Researcher: The target is a xanthine/uracil permease from Dysgonomonas sp. PF1-16, possibly just one domain, with this sequence: MGINKVKDYTPVYIDVRMKEKLQTLVASLQHIVPEITPTILLSNILADHLSVNRELITRAANEGLKRSLASTFNEKDLKD

The starting design is a 75-residue minibinder: NDLAFEQRLSFAAHALRVVIRLGKEAGRSKSEIREVLEPAIGILLGDLMEAADSPEKRRKIEKVIRDAIELLERN

Predicted structure:
């Protein structure tokens, strides 16, 4: 499911400045990847982070460290 | 502050890598990807360059940019 926007979607809250950066980047990236969306772009960025940091995340999981994956997405309230 | 700088820099680095990867996966030329990558650098790193208050922070930003350019130019 490389590009799938509806059934794999769940709402989260992110920093407004980060959202604006994502939207601007999507507008630019659409010139070469027409199907790109902010959700797809953010999902790819998170996946890249997890892939690059696999060893660190594995050690953190064993030690009960939870915050490294949650730092990009803060769930404070559900609006959707 | 230094933690926030590192987190924002890490986000930028991953985002630049993703831009390049998606462009290559879409079959775009290096020139086409570069046209998107250059503005992406400004979007993602401009505030960090302005906020960088030490030579070390500036060198870290420069390394992220250099690594992205090298990744783009890789055959």

What does the site look like?

Modeller: It is mostly helical. Binder helix 1 lies against the target's Ile45 and the polar Asn44, Asp48 and His49. Helix 2 covers target Leu25, Leu29 and Ile32 and forms a salt bridge with Lys21. All structures and binding effects described here are predictions, not measurements.

Researcher: Each variant is compared with the best design so far, its parent sequence. What does Q7L do in helix 1?

Modeller: Binder Gln7 has no consistent target contact, yet the variant ranks worse. Leucine finds no steady partner either, so the contacts do not explain the loss.

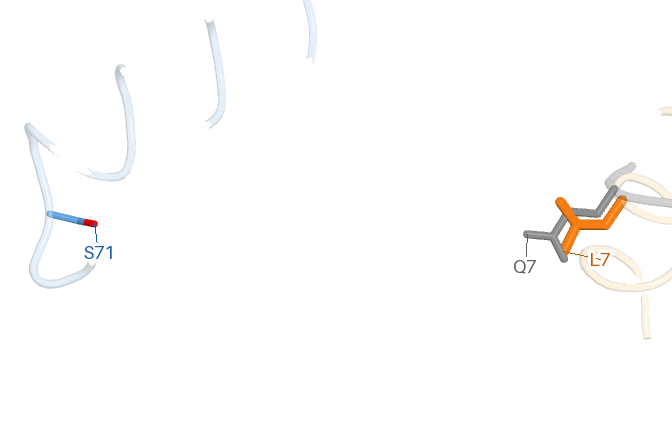
Q7L near target Ser71, with the old side chain gray, the new one orange and the target blue. Each close-up shows one of several predicted models, with close polar atoms joined by dashes; the text follows the consensus of the predictions, so the two can differ.

Researcher: What about L22T with R28Y?

Modeller: Leu22, in helix 1, grazes target Leu29, Val33, Ile36 and Asn44. Arg28, in the following loop, rests against target Ile32 and hydrogen-bonds to its backbone. Computed binding goes down sharply, and no reliable bound arrangement emerges. Losing either leucine's hydrophobic bulk or arginine's hydrogen bond could be responsible.

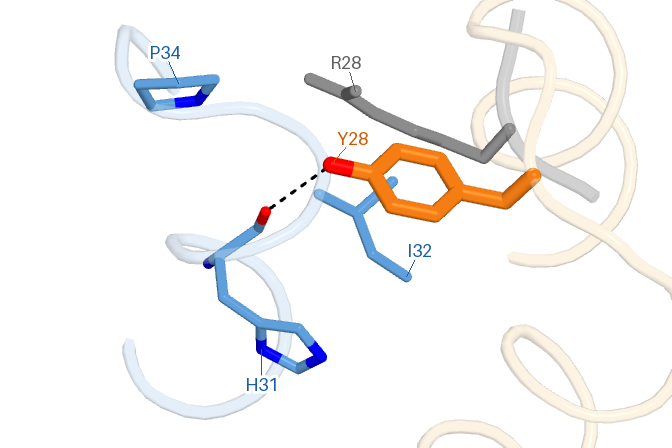
R28Y with target His31, Ile32 and Pro34.

Researcher: And F11L with H14S, both in helix 1?

Modeller: Phe11 lies against target Met18 and Ile45. His14 hydrogen-bonds to target Asp48 and His49 and touches Val52. This variant ranks better and becomes the parent sequence. Leu11 now meets target His49, while Ser14 sits against target Asp48 and His49, keeping the Asp48 hydrogen bond. Smaller side chains may let the helix settle more comfortably, though this pair alone cannot assign the credit.

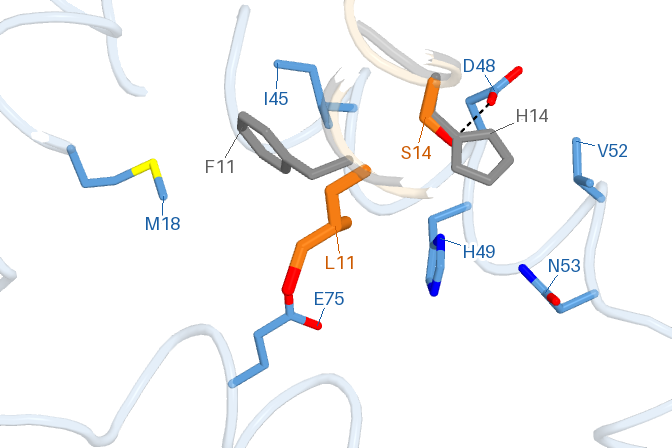
F11L and H14S with target Met18, Ile45, Asp48, His49 and Val52.

Researcher: How does S14N with L22S fare?

Modeller: Ser14 hydrogen-bonds to target Asp48, and Leu22 skirts the hydrophobic patch around target Leu29. The variant is much less likely to bind, by the model, which cannot place it with confidence. Asparagine may crowd position 14, or a small polar residue may suit position 22 poorly, as the earlier threonine variant also suggests.

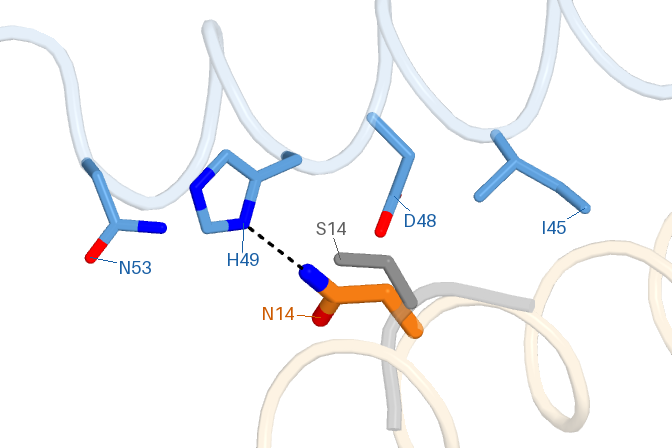
S14N with target Ile45, Asp48, His49 and Asn53.

Researcher: What happens with A15G and M49F?

Modeller: Ala15 in helix 1 contacts target Ile45, whereas Met49 in helix 2 has no regular target partner. The pair is predicted to be neutral, so the parent sequence stays. Gly15 only brushes Ile45, and Phe49 gains no lasting contact. The alanine methyl group seems dispensable, at least in this combination.

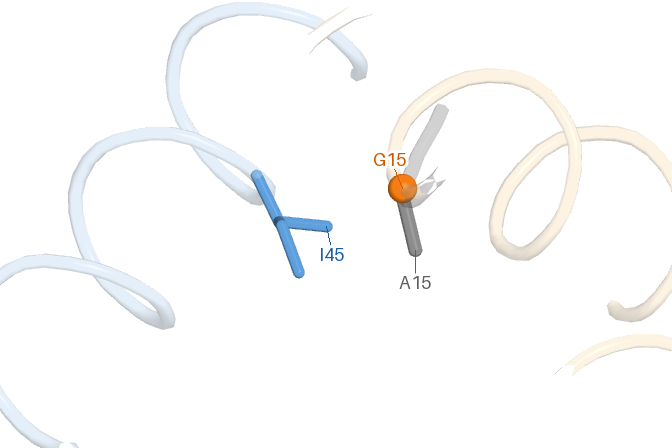
A15G beside target Ile45.

Researcher: And G23M together with I43W?

Modeller: Gly23 in helix 1 just reaches target Ile32 and Val33, and Ile43 in helix 2 leans on target Lys21 and Thr24. The modelled interaction gets far weaker, with no dependable geometry to inspect. Both replacements add bulk facing the target, so either could obstruct the fit.

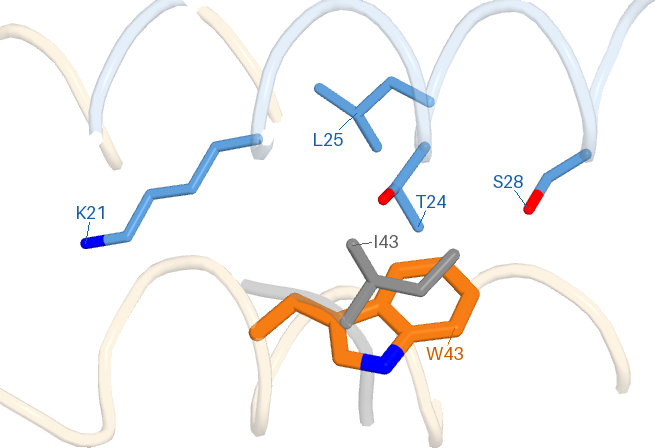
I43W with target Lys21, Thr24, Leu25 and Ser28.

Researcher: What do L11Y and R21I do?

Modeller: In helix 1, Leu11 touches target His49 and Arg21 hydrogen-bonds to target Asn44. Computed binding goes down. Tyr11 still meets His49, but Ile21 has no steady hold on the target. The lost hydrogen bond is a plausible cause, since isoleucine's side chain cannot make one, although tyrosine may contribute.

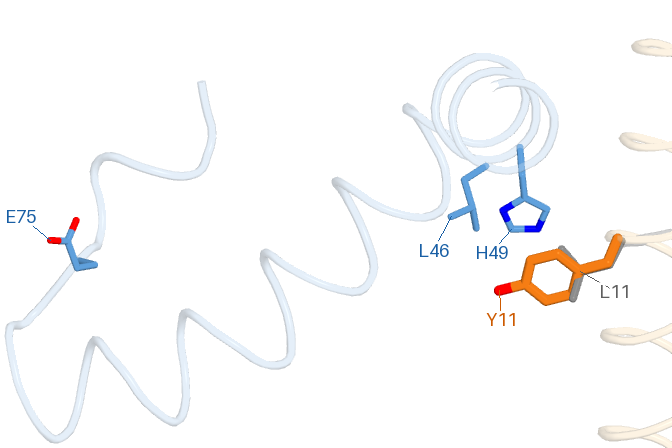
L11Y with target Leu46, His49 and Glu75.

Researcher: How about V19A with L44T?

Modeller: Val19 in helix 1 lightly touches target Leu29, and Leu44 in helix 2 sits against target Leu25. The variant ranks about level with the parent sequence and is not kept. Ala19 settles onto Leu29, while Thr44 scarcely reaches Leu25. Closer packing at one spot may offset looser packing at the other.

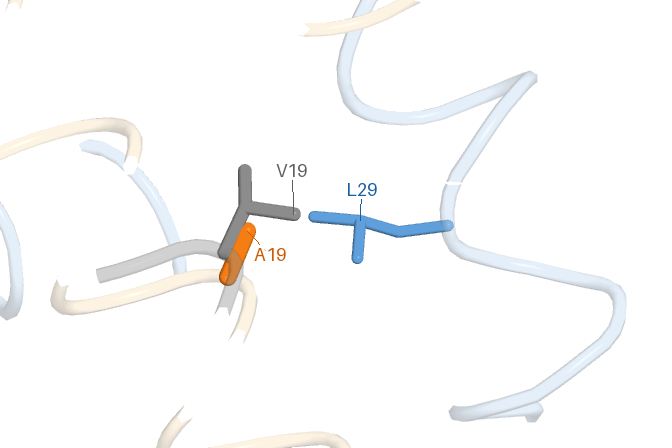
V19A beside target Leu29.

Researcher: What comes of A15N with G23Y?

Modeller: Ala15 rests on target Ile45, and Gly23 skims target Ile32 and Val33. The combination is predicted to be strongly deleterious, and its placement is uncertain. Two very small residues become larger, so crowding is a reasonable guess. It shares a bulky position 23 with the earlier methionine variant, but neither isolates that position.

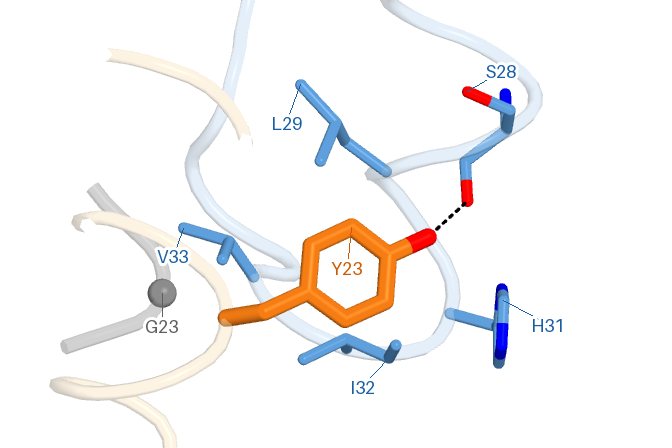
G23Y with target Ser28, Leu29, His31, Ile32 and Val33.

Researcher: And I43V alone?

Modeller: Ile43 contacts target Lys21 and Thr24. Computed binding is essentially unchanged, and isoleucine stays. Valine touches target Lys21 and Leu25, suggesting that a slightly shorter branched hydrophobe can do much the same job.

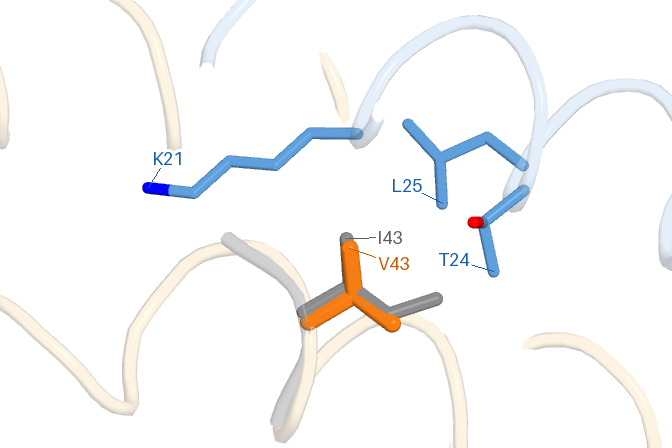
I43V with target Lys21, Thr24 and Leu25.

Researcher: What does A26E do?

Modeller: Ala26, toward the end of helix 1, has glancing contact with target Ile32 and Val33. The replacement is predicted to be neutral and is not carried forward. Glutamate lies against Val33, and this peripheral position probably lets its charge remain in water.

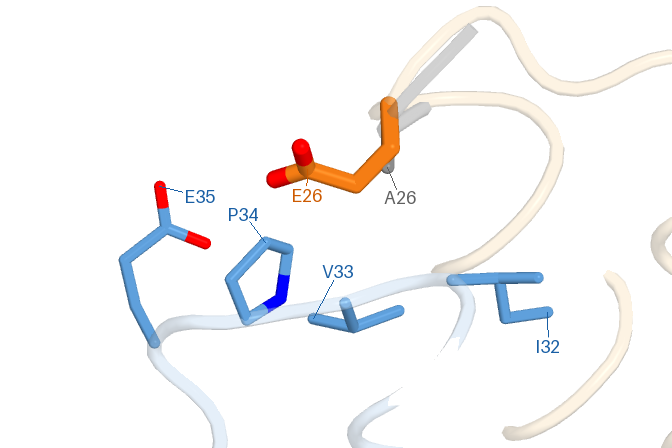
A26E with target Ile32, Val33, Pro34 and Glu35.

Researcher: How does S10N compare?

Modeller: Ser10, in helix 1, is only just in contact with target His49 and Asn53. The modelled interaction holds steady, leaving the parent sequence in place. Asparagine merely grazes His49, so its amide apparently finds nothing useful to pair with.

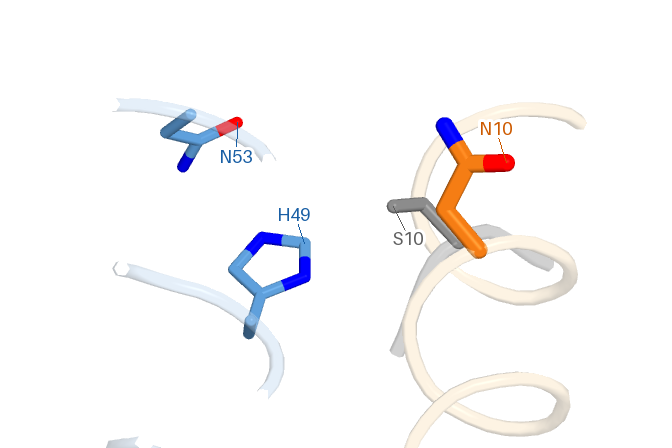
S10N with target His49 and Asn53.

Researcher: What about S14H, which restores the starting residue?

Modeller: Ser14 nestles against target Asp48 and His49, hydrogen-bonding to the former. The variant ranks far worse. Histidine hydrogen-bonds to both and reaches target Val52, but binder Leu11 loses its contact with His49. The ring may compete with leucine for that space, so an added hydrogen bond need not improve the overall fit.

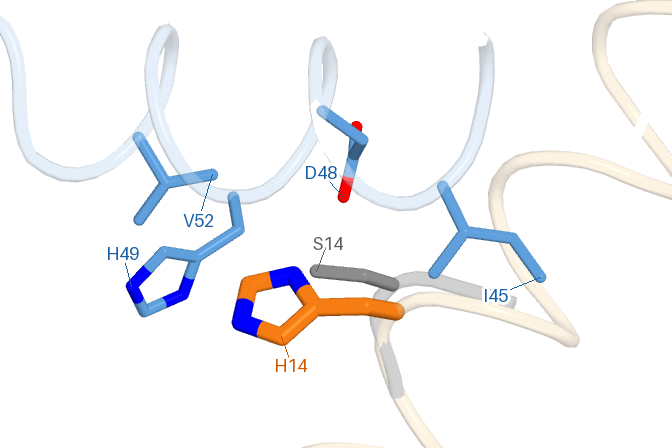
S14H with target Ile45, Asp48, His49 and Val52.

Researcher: And the other reversal, L11F, combined with E32Q?

Modeller: Leu11 lies on target His49, and Glu32 in helix 2 brushes target Ile32. Computed binding hardly moves, and neither replacement is kept. Phe11 returns to target Met18 and Ile45, while Gln32 remains marginal. Together with S14H, this suggests that serine at position 14 matters more than leucine at 11 in their joint gain.

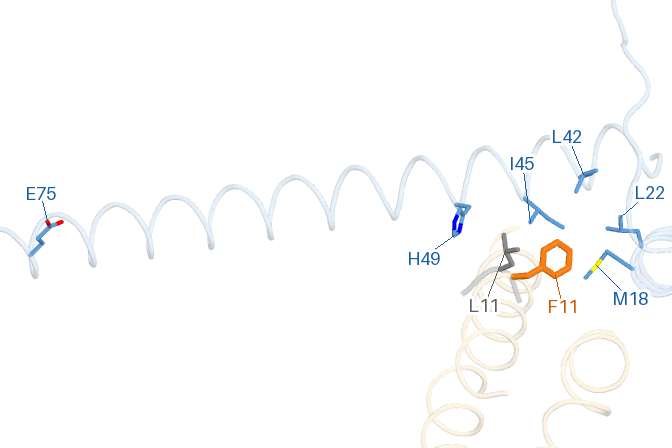
L11F with target Met18, Leu22, Leu42, Ile45 and His49.

Researcher: What happens with L11I?

Modeller: Leu11 again starts against target His49. The variant is about as likely to bind, by the model, and leucine stays. Isoleucine keeps the same contact, so the exact branching of this hydrophobic side chain seems unimportant.

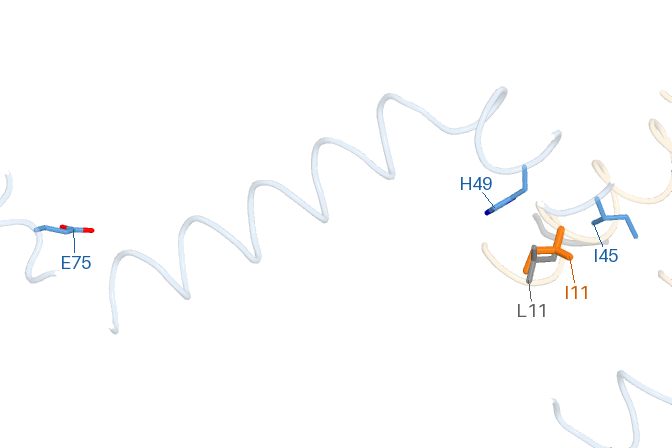
L11I with target Ile45, His49 and Glu75.

Researcher: And R17Q?

Modeller: Arg17, in helix 1, forms a salt bridge with target Asp48. The modelled interaction gets weaker. Glutamine, shorter and uncharged, hardly reaches the aspartate, which points to the lost charge pairing as the cause.

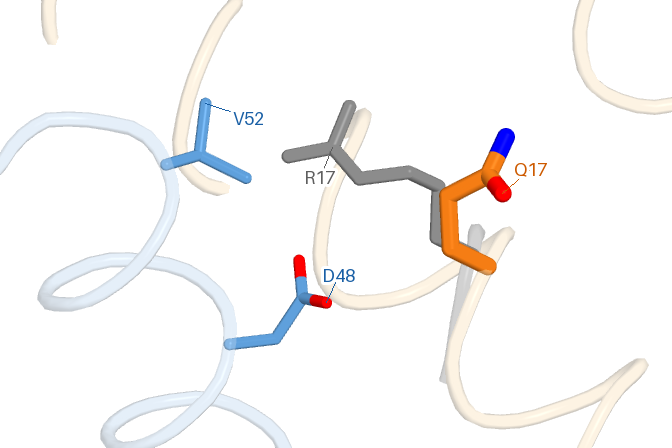
R17Q with target Asp48 and Val52.

Researcher: How does S10A fare?

Modeller: Ser10 makes only faint contact with target His49 and Asn53. The replacement is predicted to be beneficial and joins the parent sequence. Alanine itself just skims those residues and target Leu56, but its neighbours gain contacts. Binder Glu6 forms a salt bridge with target Arg59, binder Gln7 rests on target Leu56, and binder Ser14 hydrogen-bonds to target Asn53. Alanine favors a helix more than serine or asparagine does, and may help this stretch lie against the target.

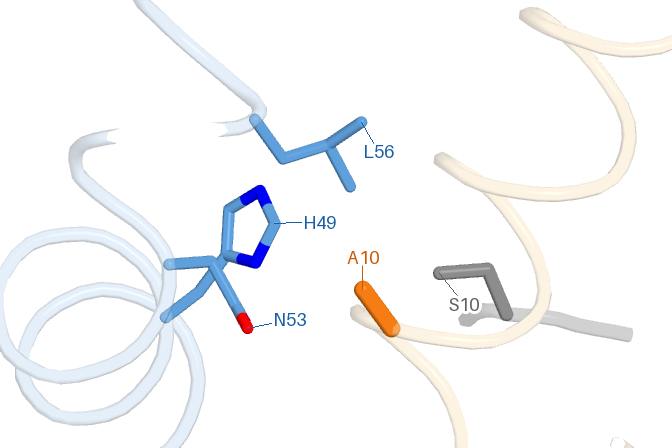
S10A with target His49, Asn53 and Leu56.

Researcher: What does G23F do by itself?

Modeller: Gly23 sits just within reach of target Ile32 and Val33. Computed binding goes down steeply. Phenylalanine presses on target Leu29 and Ile32, binder Val19 gains packing with target Leu25 and Leu29, and binder Arg21 forms a salt bridge with target Asp48. However, Val36 in binder helix 2 loses its hold on target Ser28, Leu29 and Ile32. The ring probably displaces that helix from the patch, and similar crowding would fit the methionine and tyrosine variants.

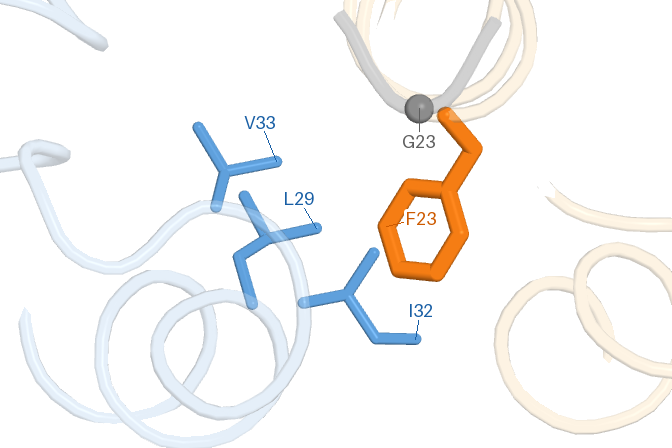
G23F with target Leu29, Ile32 and Val33.

Researcher: Which design is best overall?

Modeller: The one carrying S10A, F11L and H14S, which ranks far better than the start and has a confidently predicted interface. Its sequence is: NDLAFEQRLALAASALRVVIRLGKEAGRSKSEIREVLEPAIGILLGDLMEAADSPEKRRKIEKVIRDAIELLERN

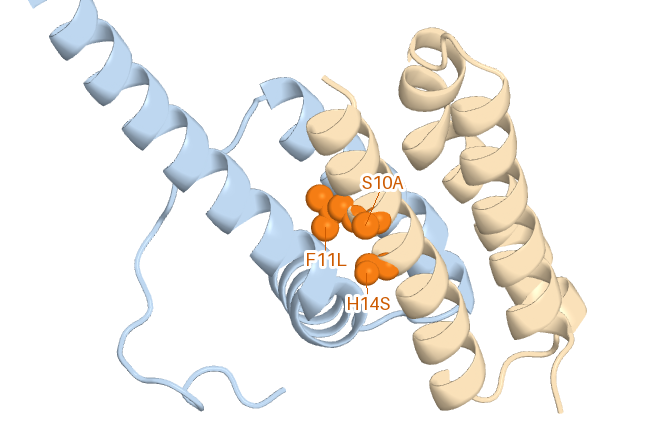
The final complex, with the target pale blue, the binder pale orange and the side chains changed by S10A, F11L and H14S as orange spheres.

Researcher: So what does this target want from a binder?

Modeller: The predictions favor small residues where helix 1 passes target His49 and Asn53: alanine at binder position 10, and serine at 14 to hydrogen-bond with target Asp48 and Asn53. They also favor a positive Arg17 opposite Asp48. Position 11 accepts leucine, isoleucine and apparently phenylalanine. In the best design, binder Leu3, Glu6 and Gln7 extend the interface over target Leu56, Arg59, Ala60 and Glu63.

On helix 2, hydrophobic Val36, Ile43 and Leu44 cover the target from Lys21 to Ile32, with valine tolerated at 43, and binder Asp47 pairs with target Lys21. The binder's Leu22 and its hydrogen-bonding Arg21 and Arg28 look worth keeping, though that evidence comes only from paired replacements.

The predictions disfavor leucine at binder position 7, glutamine at 17 and, most strongly among single replacements, histidine at 14 beside Leu11 or a bulky residue in place of Gly23. At those two positions, a larger side chain gains contacts of its own while costing a neighbour its packing.